# Substitutions in a nanobody against a Burkholderiaceae DUF1493 family protein

An acidic surface interrupted by hydrophobic side chains poses a double problem: a binder must cover the nonpolar groups while compensating nearby carboxylates for the water they lose. The target, a DUF1493 family protein from Burkholderiaceae, presents such a site across helices and a connecting loop. All structures and binding effects described here are computed, not measured.

Target sequence: MSNSLLLEEVESFVRKERGVSKSKVITAATTLEDDLGITGIEGEMFMEAFFARFKVDEGDFSSARYFMDEGSGLLLMLVTALSRKRRKALDRIPITVGMLVTAARLGKWDSAKVENGRL

Starting nanobody: EVQLVESGGGLVQPGGSLRLSCAASGFTFGEKYMSWVRQAPGKGLEWIGRINVVGSTKYNPSLQSLVTISRDNSKNTLYLQMNSLRAEDTATYYCARTLLGSGLRALYWGQGTTVTVSS

Computed backbone of the complex, before any changes:
Amino acid sequence: MSNSLLLEEVESFVRKERGVSKSKVITAATTLEDDLGITGIEGEMFMEAFFARFKVDEGDFSSARYFMDEGSGLLLMLVTALSRKRRKALDRIPITVGMLVTAARLGKWDSAKVENGRL
Amino acid sequence: EVQLVESGGGLVQPGGSLRLSCAASGFTFGEKYMSWVRQAPGKGLEWIGRINVVGSTKYNPSLQSLVTISRDNSKNTLYLQMNSLRAEDTATYYCARTLLGSGLRALYWGQGTTVTVSS
């Protein structure tokens, strides 16, 4: 499947999974957490659904690398209210739609390739 | 309604083998990660392993030589094959619908099936 067709399929999946309005722009640079509010257990559920839809082996995927810890509900609320820059201070990496496309193309989440890949 | 129903437990002699089944309903089984977990009498929960949506497995290293997890998505059934059983493997065995990664975090649990390993 070509990258342009795969991007369209991944975008359609994201819109359907989160109920994203057709008027909201989604690009390869769109992040799951900062732009779409997908993190914590919802992030894990989103990624499970993504891996199933696109038949991707989760490989070395680790939710702690990308999403907020579920046991930090109060801390998560404070971090969200204060600054998105505090996620960088917590040393987590944003997942972008482009990373999803790369994982779908590879058939496996390989963090080194996915995090360095661009469409 | 999500239901997970384990079966196949019983009395087995040391050195014996046993295959447990878990019948799943109320969700799209083939799109979900599934795990086996056990609890020996008077002990905490012990994660056995999980199988992902493409059929890849990961196991608790201490149990890896004893167990094999498989799934039959056409029958909505998860399996646990156990070999070379010892008295310490006496436990209640649970089927669980879990999220990504290894561990004891589950969205849904079965009622369990009891395996007793005794002479």
């Amino acid at each position: 499947m070509s990258n342009s067709l795969l991007l369209e399929e991944v975008e359609s999946f994201v819109r359907k999974e989160r109920g994203v309005s057709k008027s909201k722009v989604i690009t390869a640079a769109t992040t799951l957490e900062d732009d779409l509010g997908i993190t914590g257990i919802e992030g894990e559920m989103f990624m499970e659904a993504f891996f199933a839809r696109f038949k991707v082996d989760e490989g070395d995927f680790s939710s702690a690398r990308y999403f907020m810890d579920e046991g930090s509900g109060l801390l998560l609320m404070l971090v969200t209210a204060l600054s998105r820059k505090r996620r960088k201070a917590l040393d987590r990496i944003p997942i972008t739609v482009g990373m999803l496309v790369t994982a779908a193309r590879l058939g496996k989440w390989d963090s080194a390739k996915v995090e360095n890949g661009r469409l | 309604e999500v239901q997970l129903v384990e079966s196949g437990g019983g009395l087995v002699q040391p050195g014996g083998s046993l295959r447990l089944s878990c019948a799943a309903s109320g969700f799209t089984f083939g799109e979900k990660y599934m795990s086996w977990v056990r609890q020996a009498p008077g002990k905490g929960l012990e994660w056995i392993g999980r199988i992902n949506v493409v059929g890849s497995t990961k196991y608790n290293p201490s149990l890896q030589s004893l167990v094999t997890i498989s799934r039959d998505n056409s029958k909505n059934t998860l399996y646990l094959q156990m070999n070379s059983l010892r008295a310490e493997d006496t436990a209640t065995y649970y089927c669980a619908r879990t999220l990504l990664g290894s561990g004891l975090r589950a969205l849904y649990w079965g009622q369990g099936t009891t395996v007793t390993v005794s002479s």

Numbering is sequential along each chain and follows no antibody scheme. Initially, binder Arg50, Arg97 and Arg105 pair with target Glu58, Glu48 and Glu44, respectively, while binder Val53 and Leu100 meet target Phe51. Each variant is made from, and compared with, the best sequence so far, called the working design.

## p.Val54Arg

Once p.Val54Arg is introduced, the nanobody becomes a weaker predicted binder. In CDR2, the valine rests against target Lys55 and Asp57. Arginine could in principle pair with the aspartate, but the variant has no reliable pose, leaving the cause unresolved.

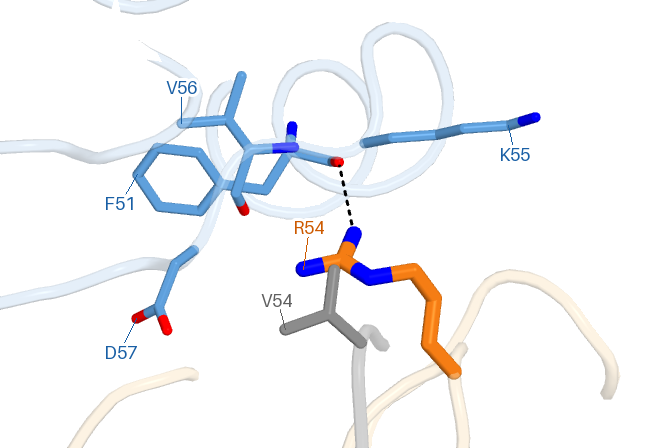
Binder p.Val54Arg near target Lys55 and Asp57, with the old side chain gray, the new one orange and target residues blue. Each close-up shows one of several predicted models, with close polar atoms joined by dashes; the text counts only contacts that most of the models share.

## p.Tyr33Leu and p.Val53Glu

The computed effect of p.Tyr33Leu with p.Val53Glu is reduced target engagement. The CDR1 tyrosine contacts target Glu48 and hydrogen-bonds to Glu58, while the valine covers target Phe51 and Ala52. The new arrangement is uncertain, but losing the ring or bringing a carboxylate to a nonpolar patch could each be costly.

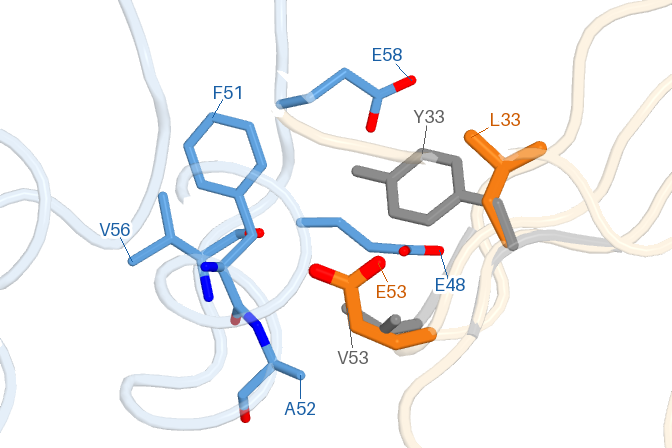
Binder p.Tyr33Leu and p.Val53Glu, overlaid on the earlier pose, with target Glu48, Phe51, Ala52 and Glu58.

## p.Val54Arg and p.Arg105Ser

According to the prediction, the variant combining p.Val54Arg and p.Arg105Ser binds worse than the working design. Serine cannot reproduce the salt bridge from binder Arg105 to target Glu44. Its share of the loss is unknown, however, because p.Val54Arg is unfavorable alone and no dependable pose emerges.

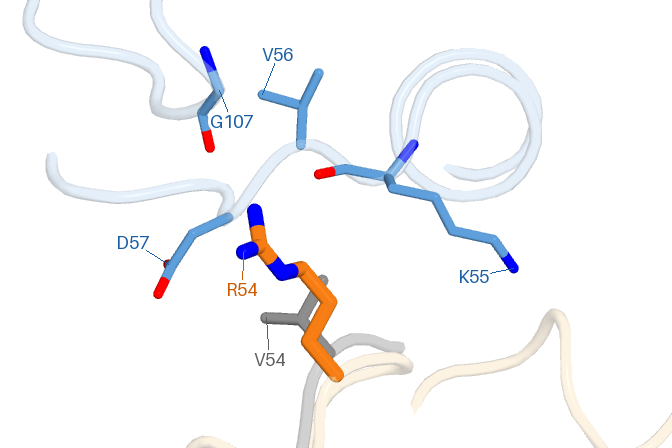
Binder p.Val54Arg, overlaid on the earlier pose, with target Lys55, Val56 and Asp57.

## p.Arg105Lys

With p.Arg105Lys, predicted binding becomes neither tighter nor weaker. Lysine preserves the positive charge that faces target Glu44, which may explain the tolerance, although the geometry is too uncertain to establish a salt bridge. The starting sequence remains the working design.

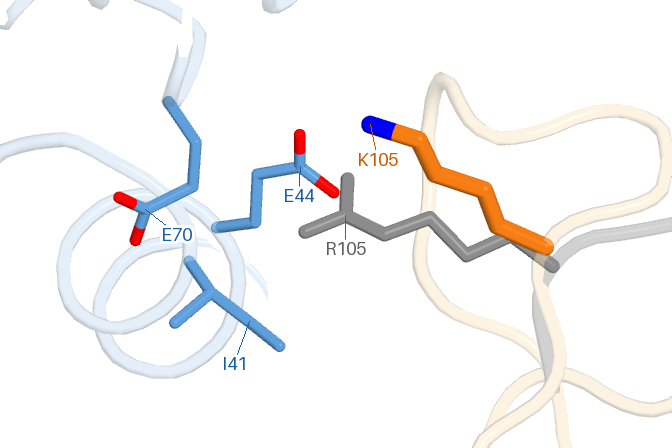
Binder p.Arg105Lys with target Ile41, Glu44 and Glu70.

## p.Leu99Arg

Modelled engagement is reduced by p.Leu99Arg. This CDR3 leucine lies against target Ile41 and Glu44. The arginine cannot be placed with confidence, but the result suggests that nonpolar coverage matters more here than a charge opposite the glutamate.

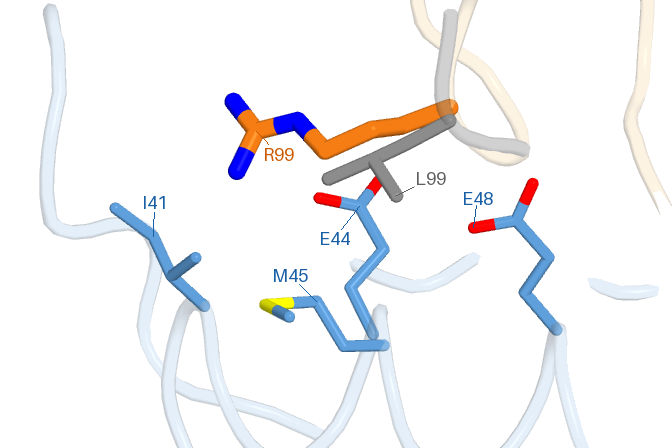
Binder p.Leu99Arg with target Ile41, Glu44, Met45 and Glu48.

## p.Tyr33His and p.Leu100Tyr

The variant carrying p.Tyr33His and p.Leu100Tyr is predicted to bind better and becomes the working design. Histidine keeps the backbone hydrogen bond to target Glu48 but loses the tyrosine's packing and its bond to target Glu58.

At binder position 100, tyrosine retains target Glu48, Phe51 and Phe61, exchanges Met47 for Glu58, and adds a backbone hydrogen bond to Ser63. Binder Val54 also gains target Val56. The new CDR3 contacts may outweigh the CDR1 losses, but this comparison does not separate the substitutions.

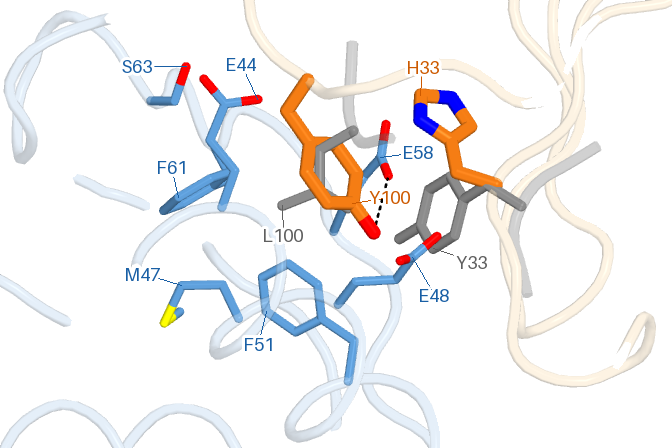
Binder p.Tyr33His and p.Leu100Tyr with target Glu48, Phe51, Glu58, Phe61 and Ser63.

## p.Tyr100Pro

Once p.Tyr100Pro is introduced, the nanobody becomes a far tighter predicted binder, and proline is carried forward. It keeps the packing against target Glu48, Phe51, Glu58 and Phe61, although the bond to Ser63 disappears.

Binder His33 gains a hydrogen bond to target Glu58, and binder Val53 and Leu99 reach target Glu48 and Met45, respectively. Binder Glu31 and Asn52 lose packing against target Ala52 and Glu58. Because proline restricts backbone rotation, it plausibly holds CDR3 in a shape suited to this surface.

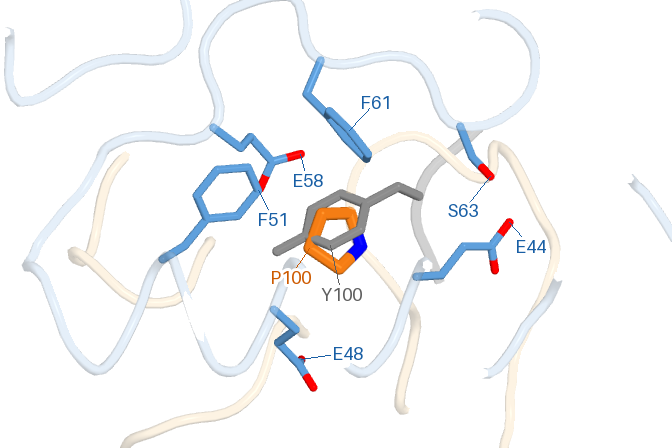
Binder p.Tyr100Pro with target Glu48, Phe51, Glu58, Phe61 and Ser63.

## p.Pro100Leu

The effect of p.Pro100Leu is a large fall in computed engagement. Leucine regains target Met47 in place of Glu58, and several starting contacts return, but binder Val53, Val54 and Leu99 lose target Glu48, Val56 and Met45, respectively. Such distributed changes suggest that proline influences how the whole nanobody sits.

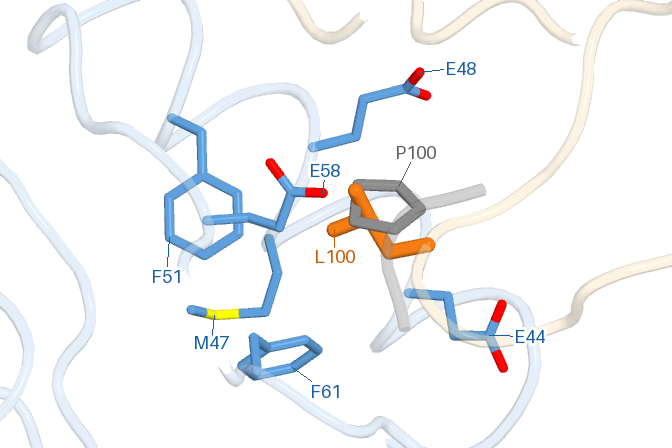
Binder p.Pro100Leu with target Met47, Glu48, Phe51 and Phe61.

## p.Gly101Met and p.Arg105Gly

The prediction has the p.Gly101Met and p.Arg105Gly variant binding far worse. In the working design, binder Gly101 shares a main-chain hydrogen bond with target Ser63, and binder Arg105 forms salt bridges with target Glu44 and Asp69. Added bulk or lost charge could be responsible, but no trustworthy pose is available.

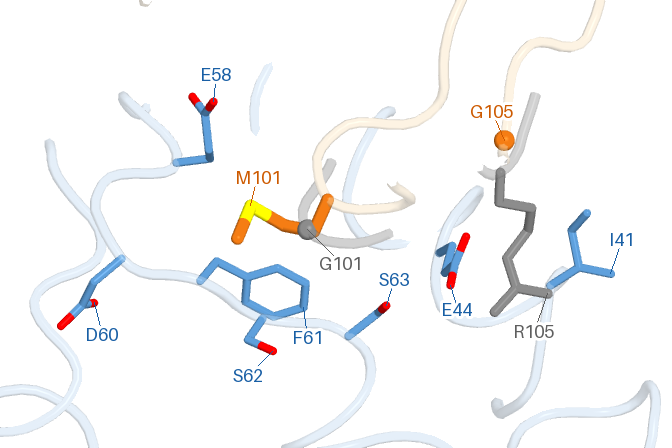
Binder p.Gly101Met and p.Arg105Gly with target Glu44, Ser62 and Ser63.

## p.Pro100His

With p.Pro100His, the nanobody is expected to become a much weaker binder. Proline fits against target Glu48, Phe51, Glu58 and Phe61, whereas the histidine's placement is unresolved. A larger, more polar residue without the backbone constraint probably suits this patch less well.

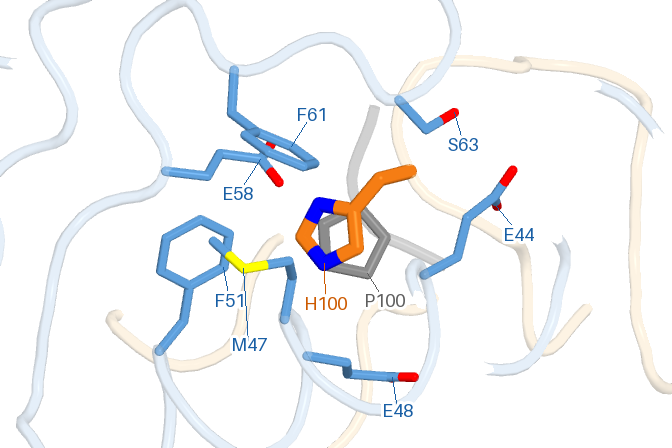
Binder p.Pro100His with target Glu48, Phe51, Glu58 and Phe61.

## p.His33Phe and p.Ser102Asn

Predicted engagement improves with p.His33Phe and p.Ser102Asn, and both enter the working design. Phenylalanine gives up the hydrogen bond to target Glu58, keeps the backbone bond to Glu48, and lies against Glu48, Phe51 and Glu58. Where the serine only grazes target Glu44 and Ser63, asparagine contacts and hydrogen-bonds to Ser62.

Binder Lys58 gains a salt bridge to target Glu58 and a bond to the Gly59 backbone, and binder Glu31 regains target Ala52. Binder Pro100 loses target Glu58, and binder Gly101 its bond to target Ser63. Aromatic packing and the new polar contacts may both contribute.

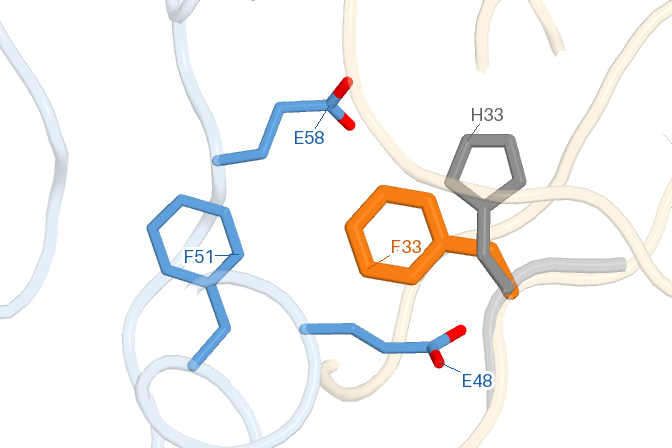
Binder p.His33Phe, with the earlier binder overlaid on the new pose, beside target Glu48, Phe51 and Glu58.

## p.Leu99Tyr and p.Pro100Tyr

According to the prediction, the p.Leu99Tyr and p.Pro100Tyr variant binds far worse than the working design. The leucine covers target Glu44 and Met45, and the proline covers Glu48, Phe51 and Phe61. The new pose is unreliable. Proline's earlier advantage over tyrosine suggests that its removal contributes, while the effect at position 99 remains open.

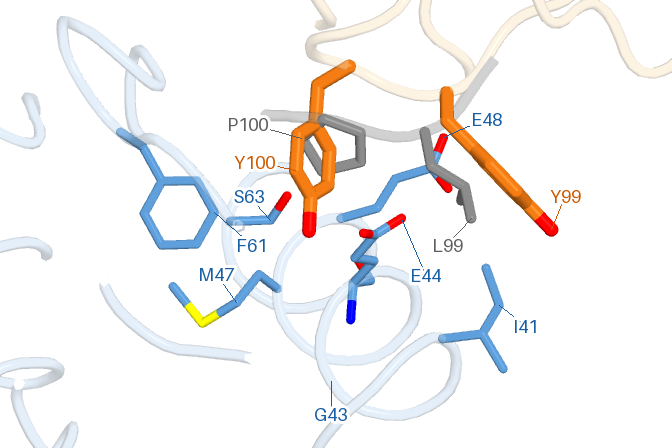
Binder p.Leu99Tyr and p.Pro100Tyr with target Ile41, Glu44, Glu48 and Phe61.

## p.Ser56Lys and p.Thr98His

Once p.Ser56Lys and p.Thr98His are introduced, modelled binding becomes far weaker. The serine hydrogen-bonds to target Asp57, and the threonine only brushes target Glu48. Both replacements are larger and might disturb their loops, but without a credible pose the contacts cannot explain the loss.

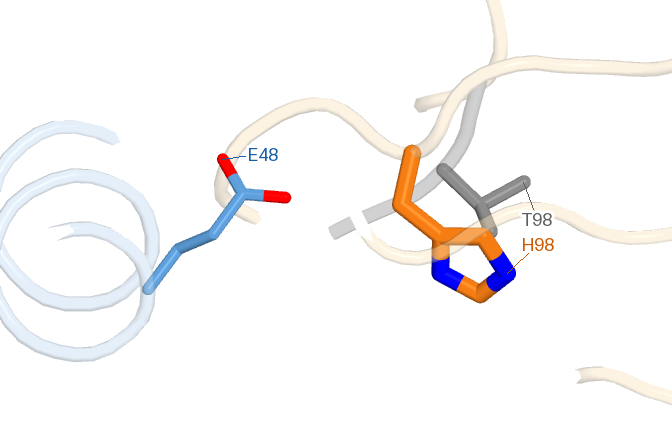
Binder p.Thr98His, overlaid on the earlier pose, with target Glu48.

## p.Arg50Lys and p.Leu107Val

Computed engagement with p.Arg50Lys and p.Leu107Val is comparable to that of the working design, which stays unchanged. Lysine maintains the salt bridge to target Glu58, which also gains a hydrogen bond from the binder's Gly101 backbone. Neither residue at binder position 107 touches the target consistently. Conserved charge plausibly accounts for the tolerance.

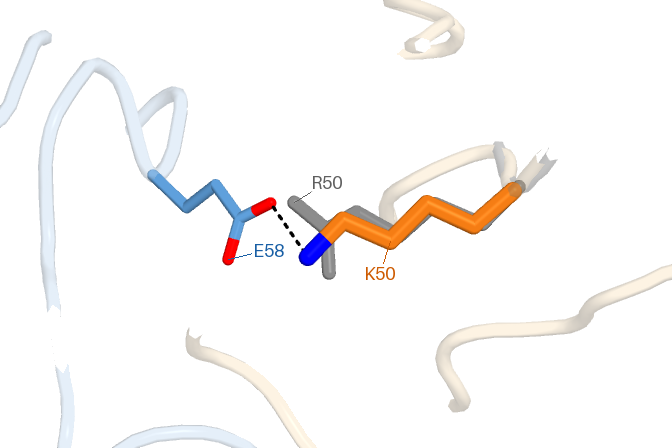
Binder p.Arg50Lys with target Glu58.

## p.Pro100Leu alongside binder Phe33 and Asn102

In this background, the p.Pro100Leu variant is predicted to bind worse. Leucine keeps target Phe51 and Phe61, trades Glu48 for Glu44 and Met47, and makes a backbone hydrogen bond to Glu44. Binder Leu99 and Arg105, however, lose target Met45 and Ile41, again suggesting that proline helps position the rest of CDR3.

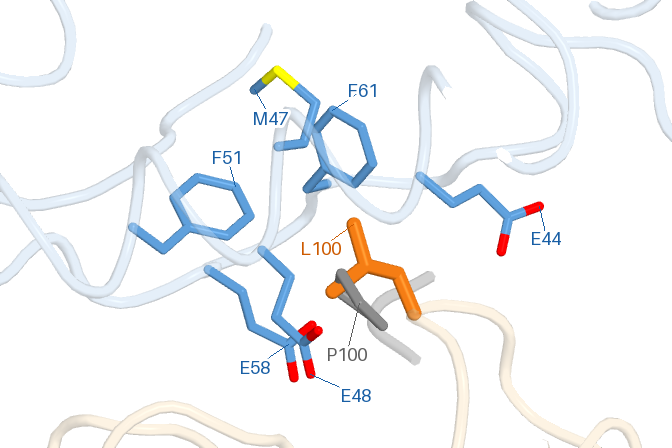
Binder p.Pro100Leu with target Glu44, Met47, Glu48, Phe51 and Phe61.

## p.Phe33Tyr and p.Arg50Asn

With p.Phe33Tyr and p.Arg50Asn, the nanobody becomes a weaker predicted binder. Tyrosine preserves the phenylalanine's contacts and adds a hydrogen bond to target Glu58, whereas asparagine loses the salt bridge to that residue and finds no stable partner. The missing charge is the likelier cause, although neither substitution is tested alone.

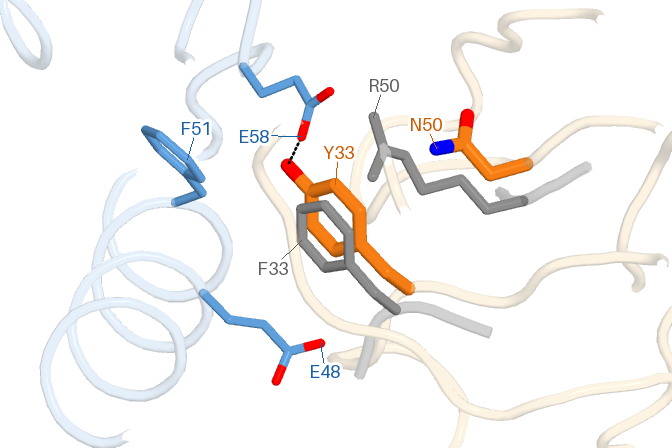
Binder p.Phe33Tyr and p.Arg50Asn with target Glu48, Phe51 and Glu58.

## The design with p.Tyr33Phe, p.Leu100Pro and p.Ser102Asn

The best design overall carries these three substitutions. Its interface is confidently modelled, and its predicted binding is far better than that of the starting nanobody.

Final sequence: EVQLVESGGGLVQPGGSLRLSCAASGFTFGEKFMSWVRQAPGKGLEWIGRINVVGSTKYNPSLQSLVTISRDNSKNTLYLQMNSLRAEDTATYYCARTLPGNGLRALYWGQGTTVTVSS

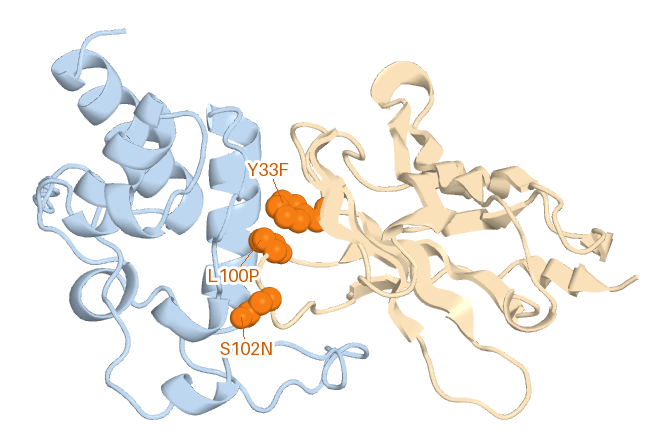
The final complex, with the target pale blue, the binder pale orange and side chains that differ from the start as orange spheres.

The predictions favor a nonpolar center bordered by cationic and polar partners. The clearest preference is for proline at binder position 100, against target Phe51 and Phe61. Aromatic Phe33 and aliphatic Val53 of the binder also cover target Phe51, with binder Val54 and Leu99 extending the packing.

Around this center, binder Arg50 and Lys58 pair with target Glu58, binder Arg97 with target Glu48, and binder Arg105 with target Glu44. Lysine appears acceptable at positions 50 and 105. Small polar side chains supply hydrogen bonds, from binder Asn52 and Ser56 to target Asp57 and from binder Asn102 to target Ser62, although the benefit of Asn102 is seen only together with Phe33.

The predictions disfavor leucine, histidine or tyrosine in place of binder Pro100, and arginine at binder positions 54 or 99 despite the nearby acids. Less certainly, since the evidence comes from paired substitutions, they discourage an acid at position 53, removal of charge at 50 or 105, and larger residues at 56, 98 or 101.